# Shaping a minibinder for a DUF86 domain-containing protein

The target is a DUF86 domain-containing protein with this sequence: MSEKRTPEIFLTDILEAIDSIKNYTQDMEEDEFQGDKKTRDAVIRNLEIIGEATKNLPTEIKEKNPDVNWRVISGMRDKLIHQYFGVSQKIVWETIKSDLPVFEKQIKKIHKE

The starting binder is: SEEELREAFAELADLFVEATGVGEGQDPERAAAIAEMDLDDYFVYGELLLSFFERARARGEPISDRIINTARNFLRRVRELEAQ

Computed backbone of the complex, before any changes:
């Protein structure tokens, strides 16, 4: 059925946004990232794309994959844009380097289904 | 209550700043951001902070049990209020 291909569009959007973040930051150290507002803004925009695409995923997919923290992923962009207390900038870096690769593998697995 | 959650999250954020040095000198901005947080904000930030502390301790950084338990207790309180 053609409507079952709608999740594929959102899964692809997620993967492309992750790939963009990786390309923007792959040659950076944390100190460079913290001092590069243009790159940080680009990363946050792609986290927004990920969050919006995740919100549009069918509940069935999310229920079948409870090991994925869907709520945090879908809400993360809004939380990270409204901060100057430093916590979010450090958390964004940790997300890029530690959480995003795990999420990418999870989405690729779901996408191949 | 919301005031109790706000104070608890402010404590957790202070522990993060103390542990990392990140955000020192940004107290007014941090207080303003916390003052506008709702339950969903508390949940998402709480999960991110707990994950950060757990990973740091797994790497051998000196993250005390008190810090981890503070974050876990905070998230428990958030979930309780959401379940009402």

All structures here are computer models, and every effect on binding is predicted from them, not measured.

## The binder's third helix and its surroundings

Which is predicted to bind more strongly, the mutant V44I+S51V or the reference, meaning the best design so far, here the starting binder?

Neither; they look equivalent, and the reference stays. In the third helix, binder V44 rests against target K79, and the larger isoleucine also reaches target R71 and V72. Position 51 only grazes target D99, whether serine or valine. The wider contact brings no evident benefit.

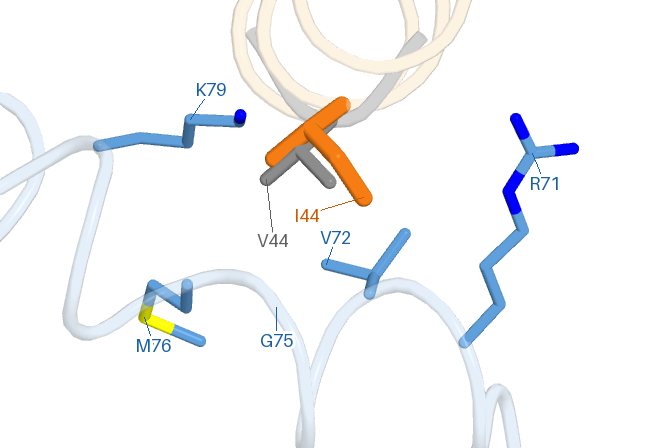
V44I near target R71, V72 and K79, with the old side chain gray, the new one orange and target residues blue. The close-ups each come from a single predicted structure, whose polar contacts are dashed; the discussion ignores those that don't recur across predictions.

What would you expect from A33T+L48M?

Expect roughly unchanged binding, so neither substitution is kept. Binder A33, in the second helix, lies just within reach of target H82 and F85, while L48, in the third, sits against target V72 and I91. Methionine preserves the nonpolar character that should suit those partners, but the mutant's placement is too uncertain to say whether it keeps them.

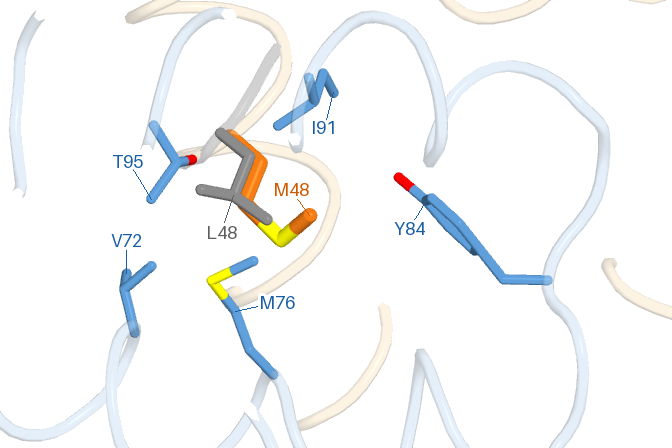
L48M with target V72, M76 and I91.

Does G23L+L48Y strengthen the binder's modelled hold on the target?

No, predicted binding gets weaker, and the pair is dropped. Binder G23 is a loop residue that brushes target F85. Leucine could restrict that loop, or a bulky tyrosine could fit poorly where L48 meets target V72 and I91. With no reliable model of this complex, both explanations remain guesses.

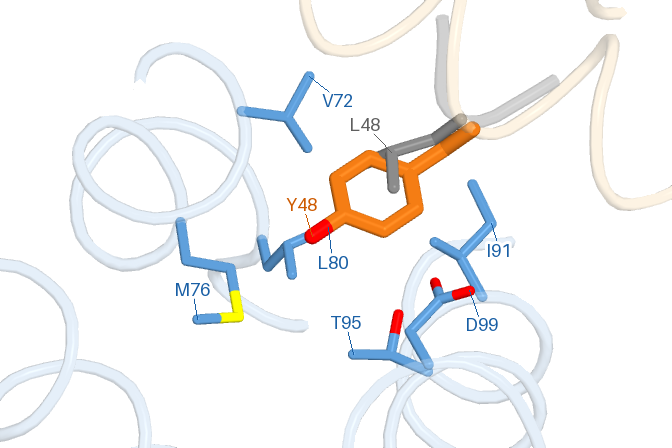
L48Y with target V72, M76, L80 and I91.

How does R55N rank against the reference in predicted binding?

The mutant appears much stronger and becomes the reference. Binder R55, further along the third helix, forms salt bridges with target E94 and D99 and lies against S98. Asparagine hydrogen-bonds to the same acids and nestles against E94 and S98. Elsewhere, binder S51 gains a hydrogen bond to target D99, T20 reaches target K90, and V44 reaches target M76. A plausible reading is that the short, neutral side chain lets the helix seat better, which outweighs the lost charge pairing.

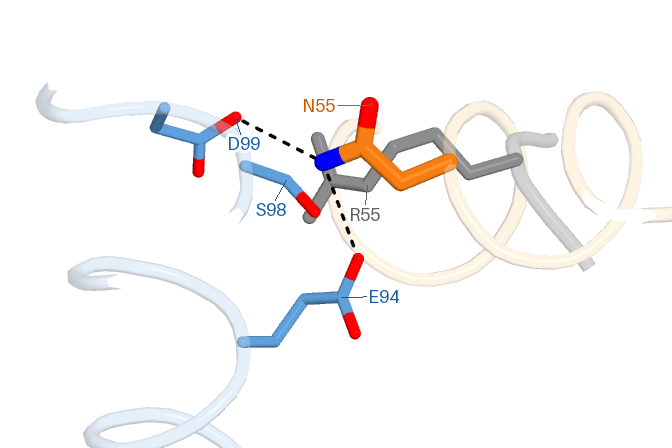
R55N with target E94, S98 and D99.

## Around target K79, V87 and R71

What should happen to binding with F16R+Y45R?

Expect far weaker binding, so the reference stands. Binder F16, in the first helix, covers target V87, K90 and I91. Binder Y45 leans on target K79 and Q83 and hydrogen-bonds to their backbone. The mutant has no dependable docking position, but trading these rings for positive charges near target lysines could both cost packing and add repulsion.

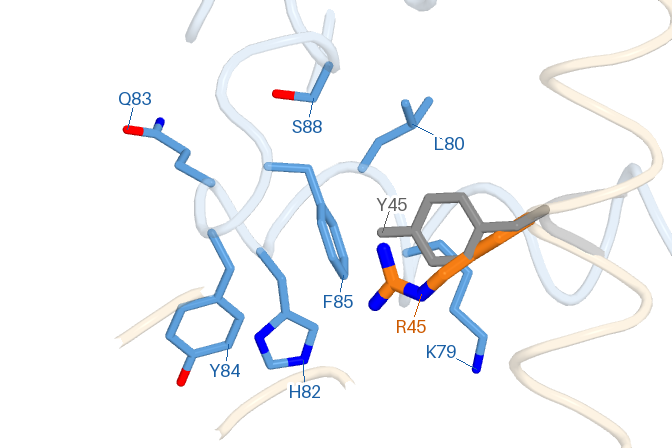
Y45R with target K79, Q83 and Y84.

Is V44Y+E82Y predicted to tighten the binder's grip?

No, computed binding gets much weaker, and both are discarded. Binder V44 fits against target M76 and K79, and E82, in the fourth helix, pairs with the charge of target R71. Tyrosine may be too large for the first site and cannot make a salt bridge at the second. The mutant's contacts are uncertain, and the loss cannot be divided between the substitutions.

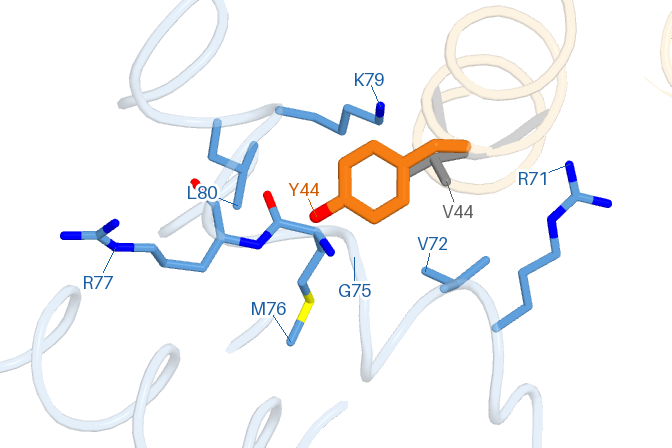
V44Y, laid onto the earlier design's pose, with target G75, M76 and K79.

Between F16Y and the reference, which should bind more strongly?

The reference does, by prediction, and F16 stays. Tyrosine keeps the contacts with target V87 and I91 and adds a hydrogen bond to the V87 backbone, but loses the contact with K90. Binder Y45 picks up target F85, while V44 slips off target M76. The new hydrogen bond apparently fails to repay the altered packing, suggesting that this site prefers a plain nonpolar ring.

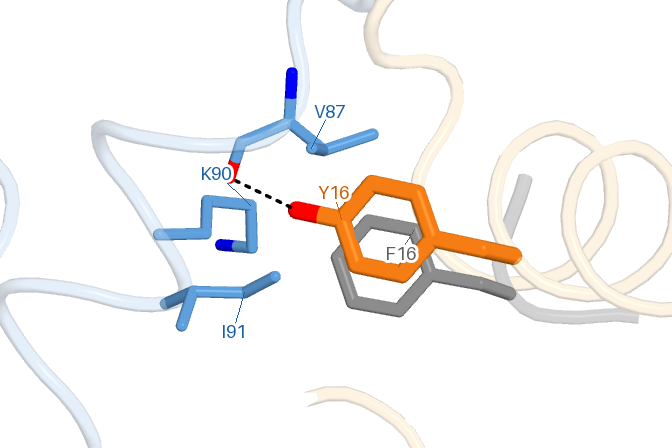
F16Y with target V87, K90 and I91.

## Facing target E94, R71 and Y84

What would you expect if the binder carried F52Y+N55R?

Expect much weaker binding; the pair is not adopted. In the third helix, binder position 52 lies against target K90 and E94 with either ring, and R55 restores the salt bridges to target E94 and D99. Binder V44 shifts from target M76 to G75, T20 leaves target K90, and E47 loses a hydrogen bond to target N69. Arginine is the likelier cause, given the earlier gain from removing it.

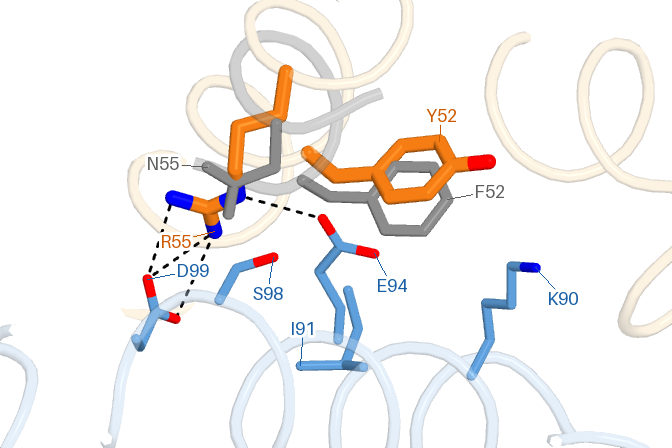
F52Y+N55R with target K90, E94, S98 and D99.

Does E82A improve predicted binding?

No, modelled binding weakens, so E82 is retained. Alanine gives up the salt bridge to target R71 and makes no lasting contact in its place, and binder V44 also loses target M76. Because this substitution comes alone, it suggests that the fourth helix's charge pair helps hold the binder in position.

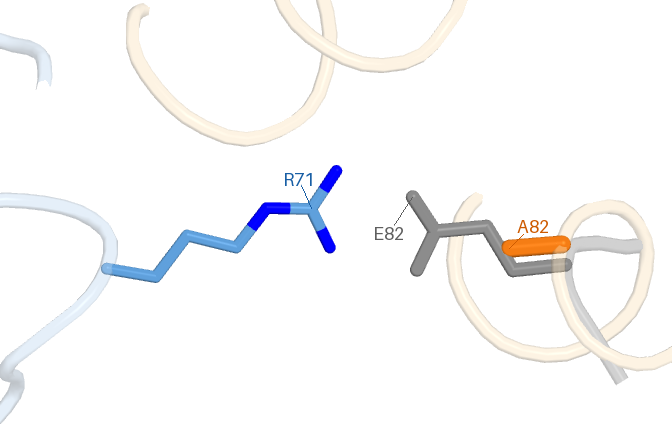
E82A with target R71.

Set F43Y+Y45M beside the reference: which is the stronger predicted binder?

The mutant appears stronger and takes over as the reference. Binder F43, in the third helix, lies against target R71; tyrosine keeps that contact and uses its hydroxyl to hydrogen-bond with target N69, as binder E47 loses its own bond there. M45 gives up the old tyrosine's backbone hydrogen bonds and its contact with target Q83, settling against K79 and Y84. Binder L49 also reaches target I91. Either the hydroxyl or the flexible methionine could account for the gain.

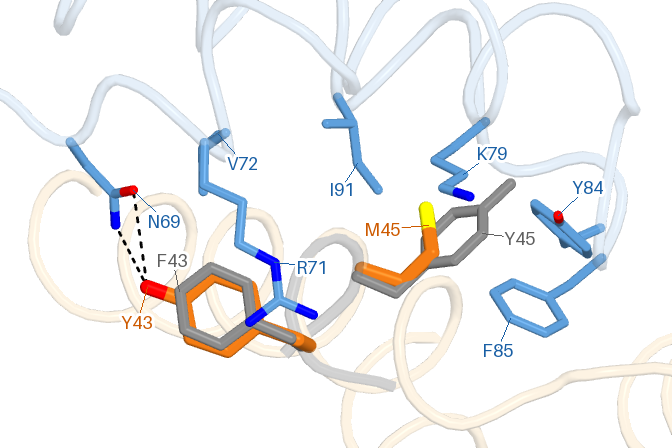
F43Y+Y45M with target N69, R71, K79 and Y84.

How would you expect Y43E+R59Y to fare?

Expect far weaker binding, which leaves the reference in place. Glutamate removes the ring with which binder Y43 meets target R71 and N69. R59Y removes a salt bridge between the binder's third helix and target E94. An acid near R71 might seem attractive, but any such benefit seems outweighed in this pair. The model cannot place the mutant with confidence, so the cause stays open.

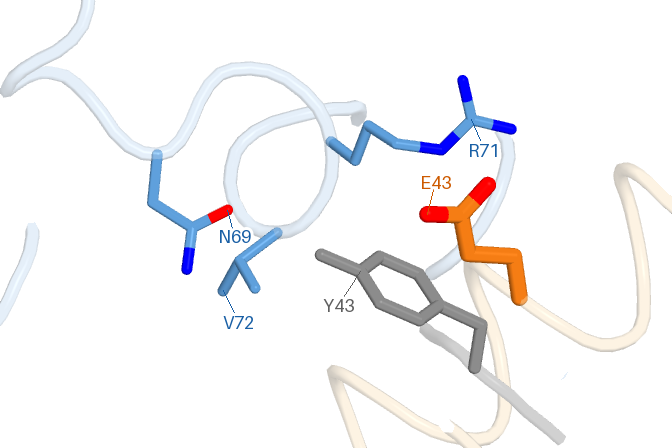
Y43E with target N69, R71 and V72.

## Along target K90 to D99

Does F52Y by itself strengthen the computed interaction?

No, predicted binding stays roughly where it was, and F52 remains. Both rings lie against target K90 and E94, and the added hydroxyl finds no hydrogen-bond partner on the target. This tolerance supports the inference that N55R drove the loss in F52Y+N55R, although the reference has changed since.

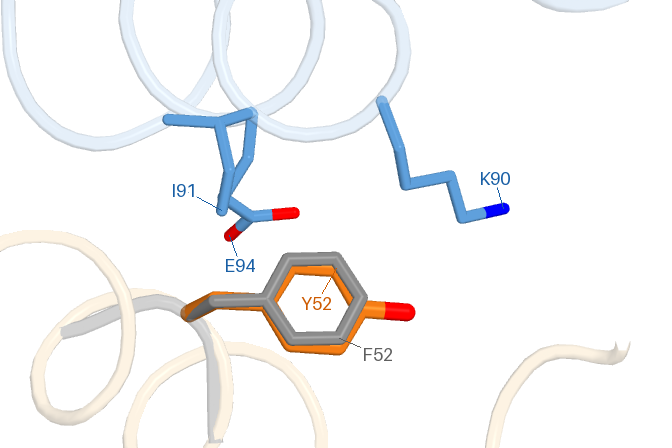
F52Y with target K90, I91 and E94.

Which ranks higher in predicted binding, S51K+A56Y or the reference?

Neither; they come out about level, and the reference is kept. Binder S51 hydrogen-bonds to target D99, whereas lysine only rests against it, with no salt bridge. Binder A56 hardly reaches target E94, while tyrosine extends to target K90, touching it and hydrogen-bonding to it. Binder F52 gains target I91, but N55 loses its hydrogen bond to target E94. The gains and losses may simply cancel.

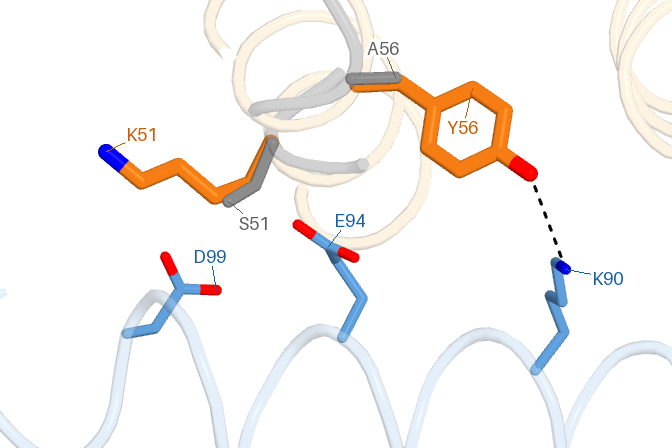
S51K+A56Y with target K90, E94 and D99.

What would you predict for V22A+D27E?

Expect stronger binding, probably, and this mutant becomes the reference. In the loop after the binder's first helix, V22 touches target V87 and K90; alanine keeps only K90. Position 27, in the second helix, has no consistent target contact as either acid. Binder Y43 adds a contact with target V72, but these changes do not really explain the improvement, and neither substitution can be credited alone.

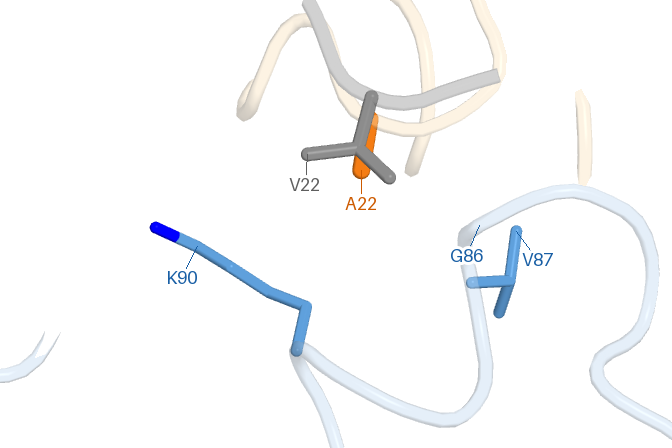
V22A with target G86, V87 and K90.

Does N55R alone give this reference a firmer modelled hold?

No, predicted binding gets far weaker, so N55 stays. Arginine replaces the hydrogen bonds to target E94 and D99 with salt bridges, and even adds a hydrogen bond to S98. However, binder S51 loses target D99, L48 loses target M76, and Y43 loses target V72, though V44 gains it. The long side chain seems to satisfy its own partners at the expense of the fit along the helix.

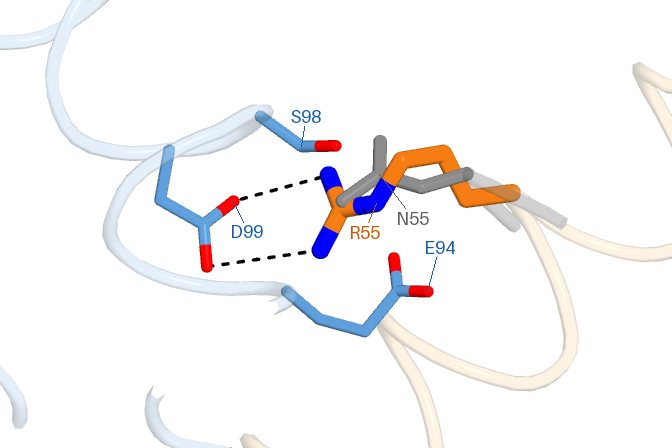
N55R with target E94, S98 and D99.

Is E47V+N55R or the reference expected to bind more strongly?

The reference, by a wide predicted margin, and it is retained. Binder position 47 touches target V72 as either glutamate or valine, and V44 now touches it too. R55 lies against target S98 and pairs with D99, but the contact with E94 is gone, as is binder S51's hydrogen bond to D99. Arginine alone already brings a large loss, so valine's own effect is unclear.

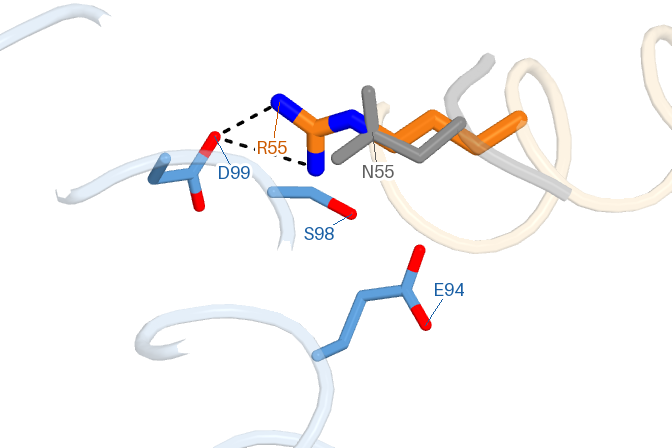
N55R, within E47V+N55R, with target E94, S98 and D99.

What would you expect from M45F+N55R?

Expect much weaker binding, so neither is carried forward. Binder F45 keeps target K79 but lacks methionine's contact with Y84. R55 again meets target S98 and D99 without E94. Binder V44 moves from target M76 to G75, L48 loses target L80, and S51 loses its bond to target D99. Phenylalanine does not rescue the arginine, but cannot be judged separately.

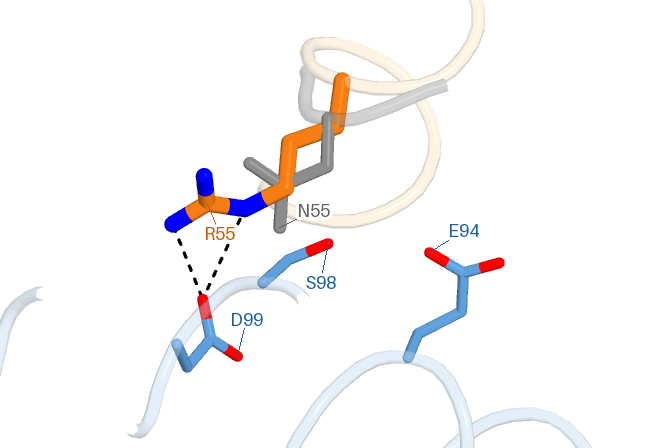
N55R, within M45F+N55R, with target E94, S98 and D99.

## The interface as a whole

The best design overall carries V22A+D27E+F43Y+Y45M+R55N. Its interface is modelled with confidence, and it is predicted to bind far more strongly than the starting binder.

Its sequence is: SEEELREAFAELADLFVEATGAGEGQEPERAAAIAEMDLDDYYVMGELLLSFFENARARGEPISDRIINTARNFLRRVRELEAQ

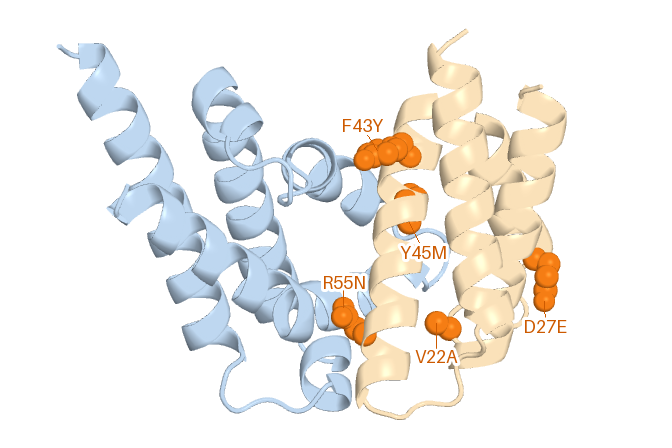
The whole final complex, with the target pale blue, the binder pale orange and side chains that differ from the start as orange spheres.

The predictions favor a binder whose third helix carries most of the interface. Its nonpolar V44, M45, L48 and L49 together cover target V72, M76, K79, L80, Y84 and I91. Tyrosine at binder position 43, favored jointly with M45, meets target N69 and R71. Position 52 accepts phenylalanine or tyrosine against target K90 and E94, while position 16 does better with phenylalanine over target V87 and I91. A22 and E27 are favored as a pair, for unclear reasons.

Around this core, the models pair binder D40, D41 and E82 with target R71 and K79, and binder R59 with target E94; of these, only E82 is tested alone, and it is worth keeping. The clearest preference is for compact, neutral asparagine at binder position 55, hydrogen-bonding to target E94 and D99.

Above all, the predictions argue against arginine at 55, despite its salt bridges. They also discourage, less certainly because the substitutions come in pairs, charges in place of the side chains at binder positions 16, 43 and 45, and bulky tyrosine at 44 or 48.